Researcher: The target is 50S ribosomal protein L29 from Flavobacteriales, possibly just one domain of it: MAQSLTTKKEEFDFIKGDFAAEDAQEIIRHLFTKKISFHELKSFSAQIQFGKSDQDSLDRIKILKNRMSAIEKEILIAKEQSKTVRLSSKIYIELI

The starting binder is an antibody Fv: VH: QVQLQESGPGLVAPSQSLSITCTVSGFSLTDYHVNWVRQPPGKGLEWLGMILLAGTTVYNSALKSRLSISKDNSKSQVFLKMNSLHTDDTARYYCARLDGYYFDYWGQGTTLTVSS VL: DIVLTQSPASLSASVGETVTITCRASGNINNKLAWYQQKQGKSPQLLVYYASTLEDGVPSRFSGSGSGTQYSLKINSLQPDDFGSYYCQHLNVGSVTFGGGTKLEIK

The two are predicted to dock like this:
Amino acid sequence: MAQSLTTKKEEFDFIKGDFAAEDAQEIIRHLFTKKISFHELKSFSAQIQFGKSDQDSLDRIKILKNRMSAIEKEILIAKEQSKTVRLSSKIYIELI
Amino acid sequence: QVQLQESGPGLVAPSQSLSITCTVSGFSLTDYHVNWVRQPPGKGLEWLGMILLAGTTVYNSALKSRLSISKDNSKSQVFLKMNSLHTDDTARYYCARLDGYYFDYWGQGTTLTVSS
Amino acid sequence: DIVLTQSPASLSASVGETVTITCRASGNINNKLAWYQQKQGKSPQLLVYYASTLEDGVPSRFSGSGSGTQYSLKINSLQPDDFGSYYCQHLNVGSVTFGGGTKLEIK
Repeated sequence: MAQSLTTKKEEFDFIKGDFAAEDAQEIIRHLFTKKISFHELKSFSAQIQFGKSDQDSLDRIKILKNRMSAIEKEILIAKEQSKTVRLSSKIYIELI
Repeated sequence: QVQLQESGPGLVAPSQSLSITCTVSGFSLTDYHVNWVRQPPGKGLEWLGMILLAGTTVYNSALKSRLSISKDNSKSQVFLKMNSLHTDDTARYYCARLDGYYFDYWGQGTTLTVSS
Repeated sequence: DIVLTQSPASLSASVGETVTITCRASGNINNKLAWYQQKQGKSPQLLVYYASTLEDGVPSRFSGSGSGTQYSLKINSLQPDDFGSYYCQHLNVGSVTFGGGTKLEIK
């Protein structure tokens, strides 16, 4: 069933700009580090409270580390080629 | 053989910043959380914070605004930074390894004096 | 946050005596309590973990006990090397708490 425009996701720019390689790396590391920290604290809390890890959080940490590593490799290539890095990211929010 | 060793500046003036390094051996920082604890002269132990395996930090809420803990897994080093020092920060500073819920190994500690 | 209250704050005893130090938690900590010994001028050393398990190399004259909110460290037949300070500790999510300490002095 098609939904009207009144039920669409709200969209907000989060990151938008052209950055020197060093600045892009700093932005990417800060963002991924914060996401990793959220999941690591959740897993640590589960271990402390219940003696067992939160497997979803552990899986998410692995995914985030791999993605951060892949993006950092792209930024390094840009640095080696003396290029600027364009970053763009959006947040979509929908109440369900 | 598990070992932790702190090194720091010894004497720092008020309002300046502290940097202390904990160098570990006999274990990997990817396997154990490391904590910072201090002890003012003649007083008890005060937990400052910890750094988890993936680098997440947890701080003593009373000191959080002034503390920064980081690490370099490849160098086997954990770093403590504290800003805006005052004389009440005079203490012996320890790093300690967390195993489960408890600290099984401690460094010898390094003394920080905050004085004009 | 859990608050740990140690008593007594200080204690004088003679070699050969038996002493007991207590640690009271503000809430149930399910035996997740450690005891540390700190000799004058030295780093703390783990003695007991999980309320009652002795760390390797700790003499059997040390024993830990308790459950819920009340815990004790007992030292049988005190030796000269046992004098110093003792701390209890608990790890909670988001914090680590130490008791205020008990100074054990020779009489």

Where do they meet?

Modeller: On a helical surface of the target. Every structure and outcome here is computed, with no measurement to confirm it. Binder residues are marked HC or LC for heavy or light chain, numbered sequentially along each.

HC L53, A54 and T56 make backbone hydrogen bonds to target E40. HC H33, M50, L52 and L98 surround target F44, while HC Y101, LC L91 and LC V93 lie against target I48.

Researcher: What does HC G100L do in CDR-H3?

Modeller: It comes out far behind the starting design in the prediction. The glycine only grazes target I48, and with leucine no reliable binding arrangement emerges. The loop may need glycine's flexibility or small size.

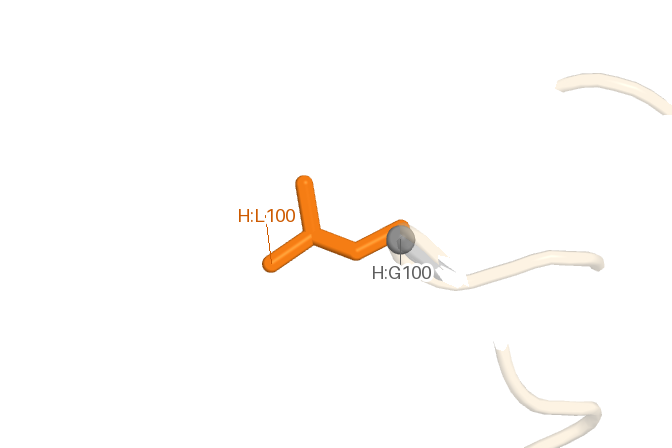
HC G100L overlaid on the earlier pose, with old side chains gray, new ones orange and target residues blue in close-ups, though none is near enough here. Here and below, any dashes link polar atoms that lie close in one sampled model; a bond that most other predictions lack is treated as absent in the text.

Researcher: And LC L91I, in CDR-L3?

Modeller: It is predicted to bind better and becomes the current lead. Both isomers rest against target I48, but LC K32 gains a hydrogen bond to the backbone of target Q49. Branching nearer the backbone may adjust how the neighbouring loops sit.

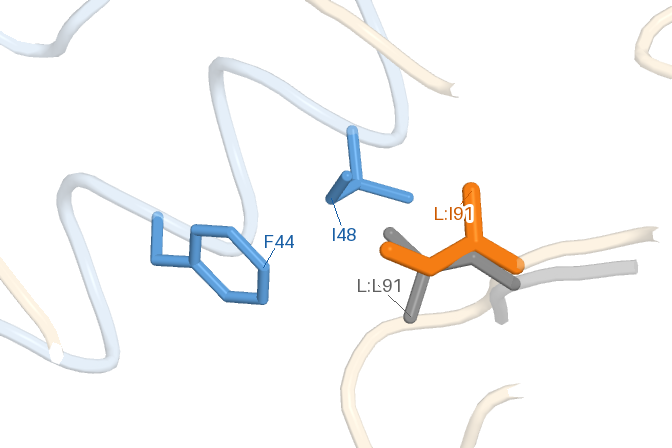
LC L91I with target F44 and I48.

Researcher: Building on that, what about HC T56G in CDR-H2?

Modeller: The prediction puts it far behind. Threonine hydrogen-bonds to target S37 and E40 and also touches target L41. Glycine offers neither hydroxyl nor methyl group, which plausibly explains why this candidate cannot be placed with confidence.

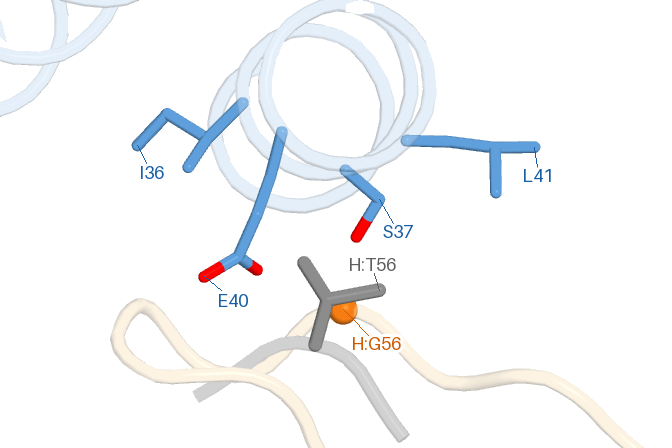
HC T56G with target I36, S37, E40 and L41.

Researcher: How does HC G100D fare?

Modeller: It is predicted to bind far worse, with no dependable pose. A charged side chain fares like the hydrophobic one, suggesting that glycine matters for loop shape more than for its faint contact with the target.

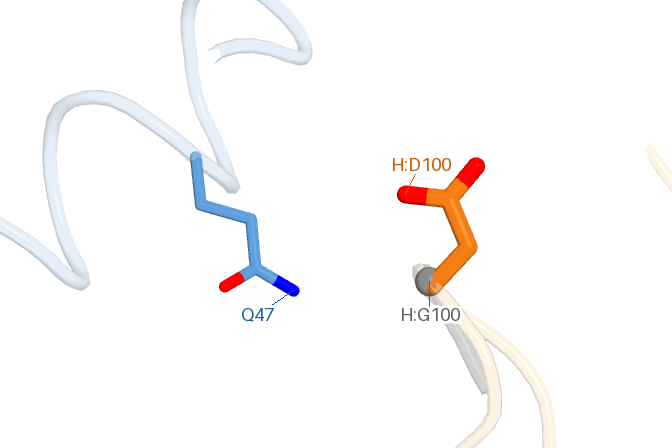
HC G100D overlaid on the earlier pose, with target Q47.

Researcher: What about its neighbour, HC Y101M?

Modeller: It comes out level in the prediction and is not kept. Methionine still meets target I48 but loses tyrosine's hydrogen bonds to the backbone of target Q47 and I48, and LC V93 leaves target I48. A new backbone hydrogen bond from HC G100 to target Q47 may compensate.

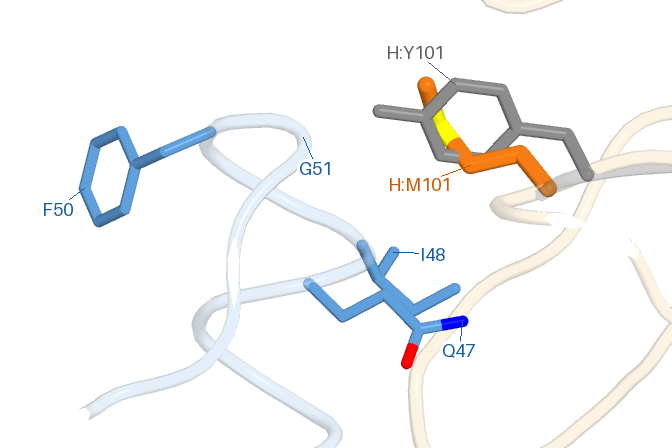
HC Y101M with target Q47, I48, F50 and G51.

Researcher: What happens with LC K32E in CDR-L1?

Modeller: Predicted binding is far worse. Lysine donates hydrogen bonds to the backbone of target I48 and Q49, whereas glutamate leaves the complex uncertain. A carboxylate cannot donate to carbonyl oxygens and probably repels them.

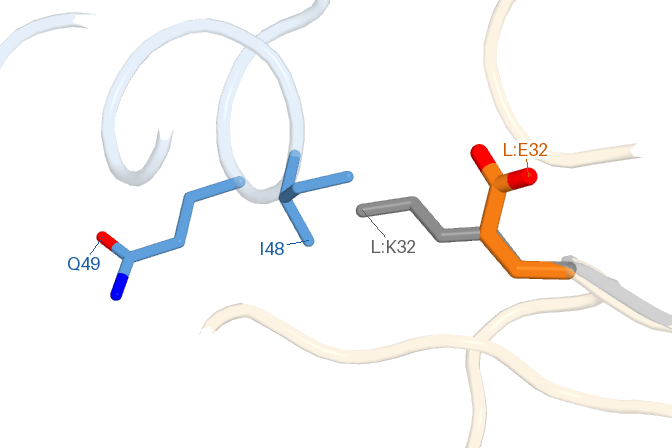
LC K32E overlaid on the earlier pose, with target I48 and Q49.

Researcher: And HC M50F + HC V58I, both in CDR-H2?

Modeller: The pair is predicted to bind about the same, so the current lead stays. Phenylalanine takes over methionine's contact with target F44. Valine hardly reaches target L41, while the longer isoleucine meets both L41 and F44, without evident benefit.

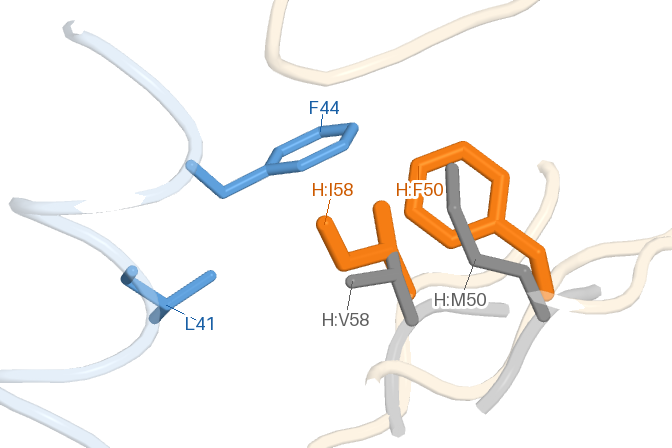
HC M50F + HC V58I with target L41 and F44.

Researcher: What does HC L53Y change in that loop?

Modeller: It ties in the prediction and is set aside. Either residue bonds to target E40 through its backbone, so the side chain may matter little. HC A54 gains contact with target E40 and HC G55 a backbone hydrogen bond to it, to no overall advantage.

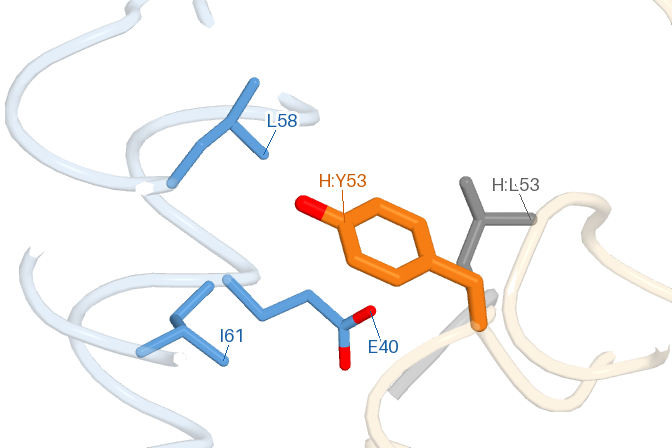
HC L53Y with target E40, L58 and I61.

Researcher: How about HC D99K in CDR-H3?

Modeller: This candidate comes out ahead in the prediction and becomes the current lead. Neither residue contacts the target steadily. HC G55 gains a backbone hydrogen bond to target E40, but that also appears with HC L53Y, so the contacts do not explain the gain. Reversing the charge could act on loop shape or longer-range electrostatics.

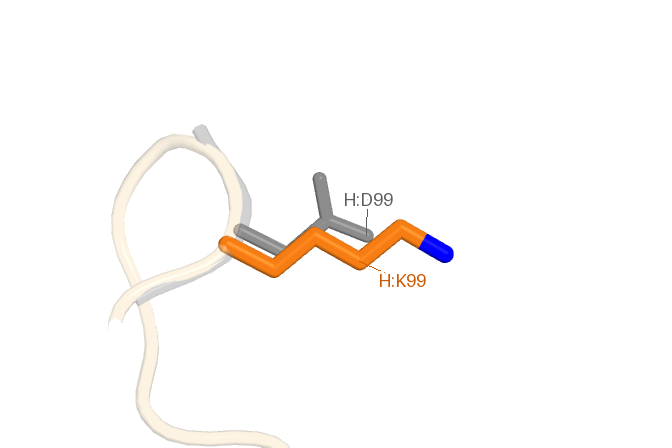
HC D99K, with no target residue near enough to draw.

Researcher: From there, what does HC A54G do in CDR-H2?

Modeller: It is predicted to bind worse. Its backbone bond to target E40 survives, and LC V93 gains contact with target Q49. However, HC G55 loses its hydrogen bond to target E40, as does HC Y101 to target I48. Glycine may loosen the loop.

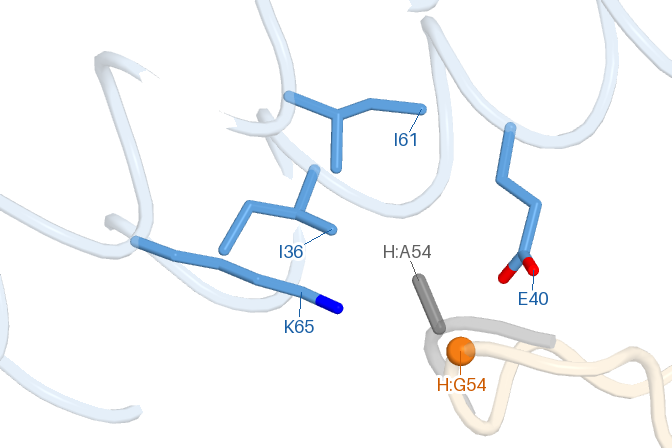
HC A54G with target I36, E40, I61 and K65.

Researcher: And HC L52V, nearby?

Modeller: That falls far behind in the prediction, without a trustworthy pose. Leucine spans target E40 and F44, linking the polar and aromatic parts of the site. Valine is probably too short to fill that space.

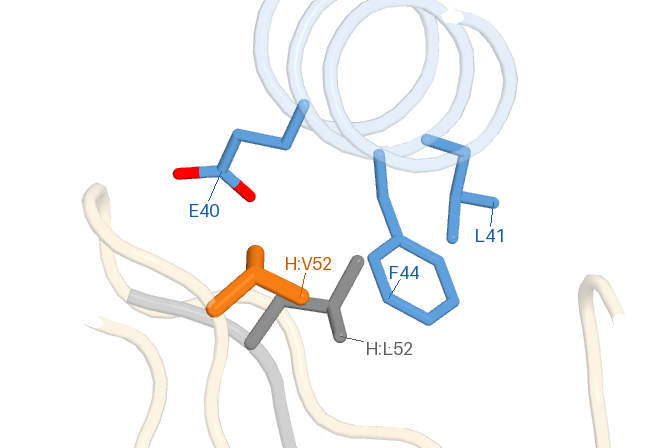
HC L52V with target E40, L41 and F44.

Researcher: What comes of HC A54M + HC T56L?

Modeller: Together they are predicted to bind far worse. Both original residues hydrogen-bond to target E40, and the candidate has no convincing placement. Losing threonine's hydroxyl would fit the HC T56G result, though the two replacements cannot be separated here.

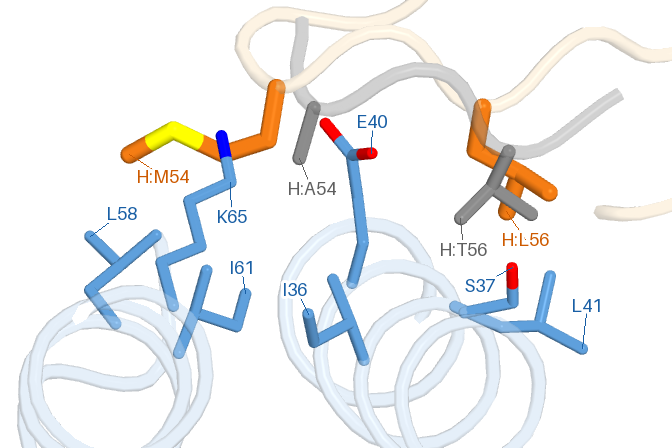
HC A54M + HC T56L with target residues including S37, E40, L41 and I61.

Researcher: What about HC A54K alone?

Modeller: It comes out far behind in the prediction. Lysine keeps the backbone bond and lies against target E40, but forms no salt bridge, and HC G55 loses its bond there. Repulsion from nearby target K65 might outweigh any attraction to the glutamate.

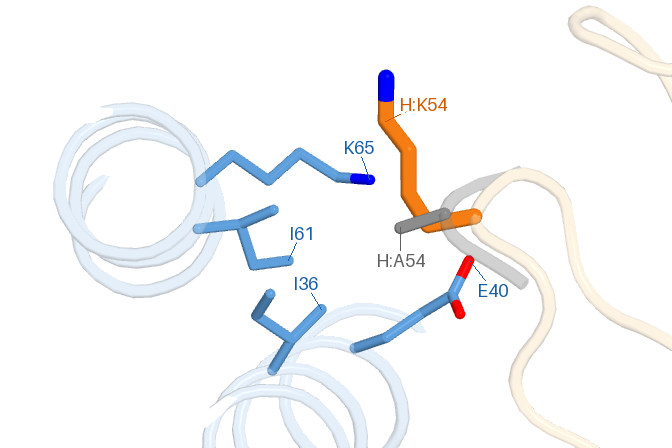
HC A54K with target I36, E40, I61 and K65.

Researcher: How does HC A54Y + HC Y101N compare?

Modeller: It is predicted to bind better, and both replacements enter the current lead. HC Y54 keeps the backbone bond and adds packing against target E40, I61 and K65, whose aliphatic portions plausibly suit a broad, uncharged ring. HC N101 preserves tyrosine's contact with target I48 and the hydrogen bond to its backbone.

Elsewhere, LC K32 settles against target Q49, HC G55 loses its bond to target E40, and LC V93 leaves target I48. Neither replacement can take sole credit.

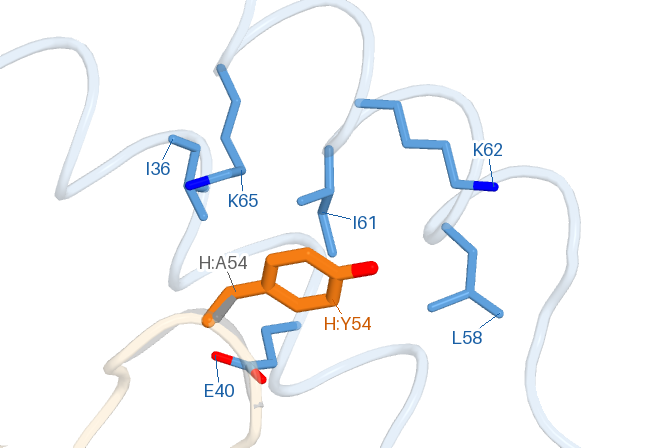
HC A54Y with target residues including E40, I61 and K65.

Researcher: And HC G55Y + LC V93F, in CDR-H2 and CDR-L3?

Modeller: Predicted binding is about unchanged, and neither is kept. Tyrosine, like glycine, only skims target E40, while phenylalanine touches target S45 as valine does. The larger rings find no new partners.

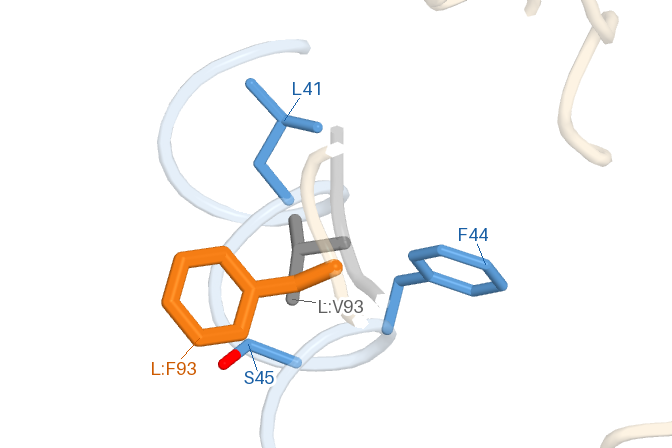
LC V93F with target L41, F44 and S45.

Researcher: What does HC G55D do?

Modeller: It draws level in the prediction, leaving the current lead in place. Aspartate brushes target E40 as lightly as glycine does, perhaps too lightly for their like charges to matter.

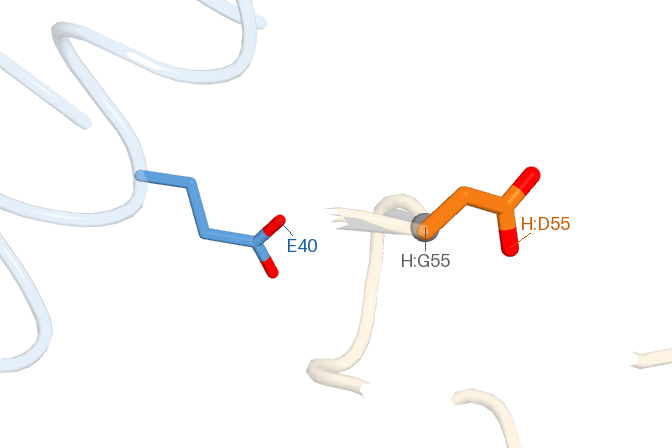
HC G55D with target E40.

Researcher: What about HC Y54G?

Modeller: It is predicted to bind far worse. The backbone bond to target E40 remains, but the ring's packing against target E40, I61 and K65 vanishes. A new hydrogen bond from HC H33 to target Q47 does not make up for it. With HC N101 unchanged, this supports a contribution from the tyrosine itself.

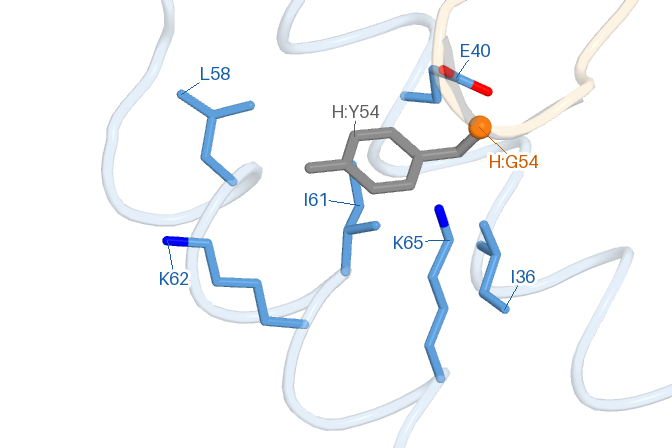
HC Y54G with target residues including E40, I61 and K65.

Researcher: And HC V58I by itself?

Modeller: It comes out even in the prediction and is not adopted. Isoleucine again turns a glancing contact with target L41 into packing against L41 and F44, so added contact need not mean improvement.

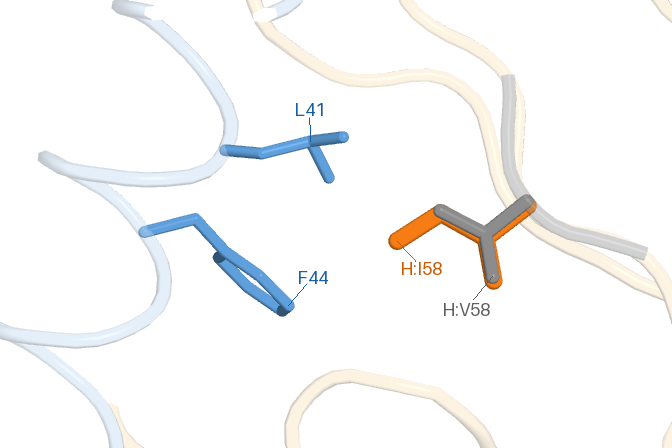
HC V58I with target L41 and F44.

Researcher: Which design is best overall?

Modeller: The one carrying LC L91I + HC D99K + HC A54Y + HC Y101N. It is predicted to bind far better than the start, with moderate confidence in its modelled interface: VH: QVQLQESGPGLVAPSQSLSITCTVSGFSLTDYHVNWVRQPPGKGLEWLGMILLYGTTVYNSALKSRLSISKDNSKSQVFLKMNSLHTDDTARYYCARLKGNYFDYWGQGTTLTVSS VL: DIVLTQSPASLSASVGETVTITCRASGNINNKLAWYQQKQGKSPQLLVYYASTLEDGVPSRFSGSGSGTQYSLKINSLQPDDFGSYYCQHINVGSVTFGGGTKLEIK

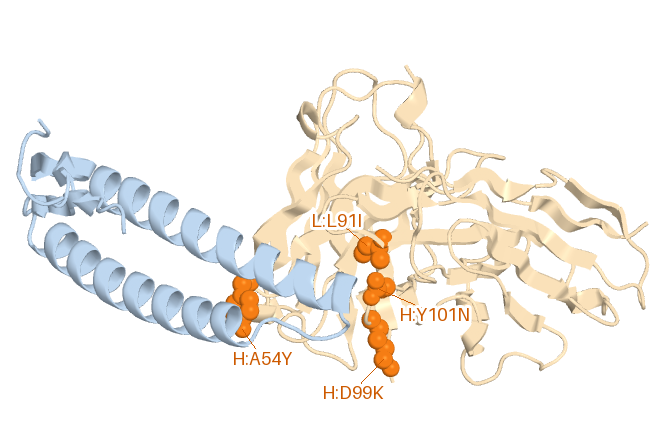
The final complex, with the target pale blue, the binder pale orange and side chains that differ from the start as orange spheres.

Researcher: What does this target want from a binder?

Modeller: The predictions favor backbone hydrogen bonds from CDR-H2 to target E40, threonine at HC 56 to bond with target S37 and E40, and tyrosine at HC 54 to reach target I61 and K65. Target F44 suits a largely hydrophobic surround of HC H33, M50, L52 and L98. Around target I48 and Q49, they favor isoleucine at LC 91 and a hydrogen-bond donor, lysine, at LC 32, while HC 101 accepts varied side chains that keep touching target I48. Lysine is preferred to aspartate at HC 99, apparently indirectly.

They disfavor leucine or aspartate in place of HC G100, shortening HC L52, removing the HC T56 side chain, glutamate at LC 32, and glycine or lysine at HC 54. Extra bulk at HC 50, 53, 55 and 58 or LC 93 is tolerated in the combinations seen, but brings no predicted gain.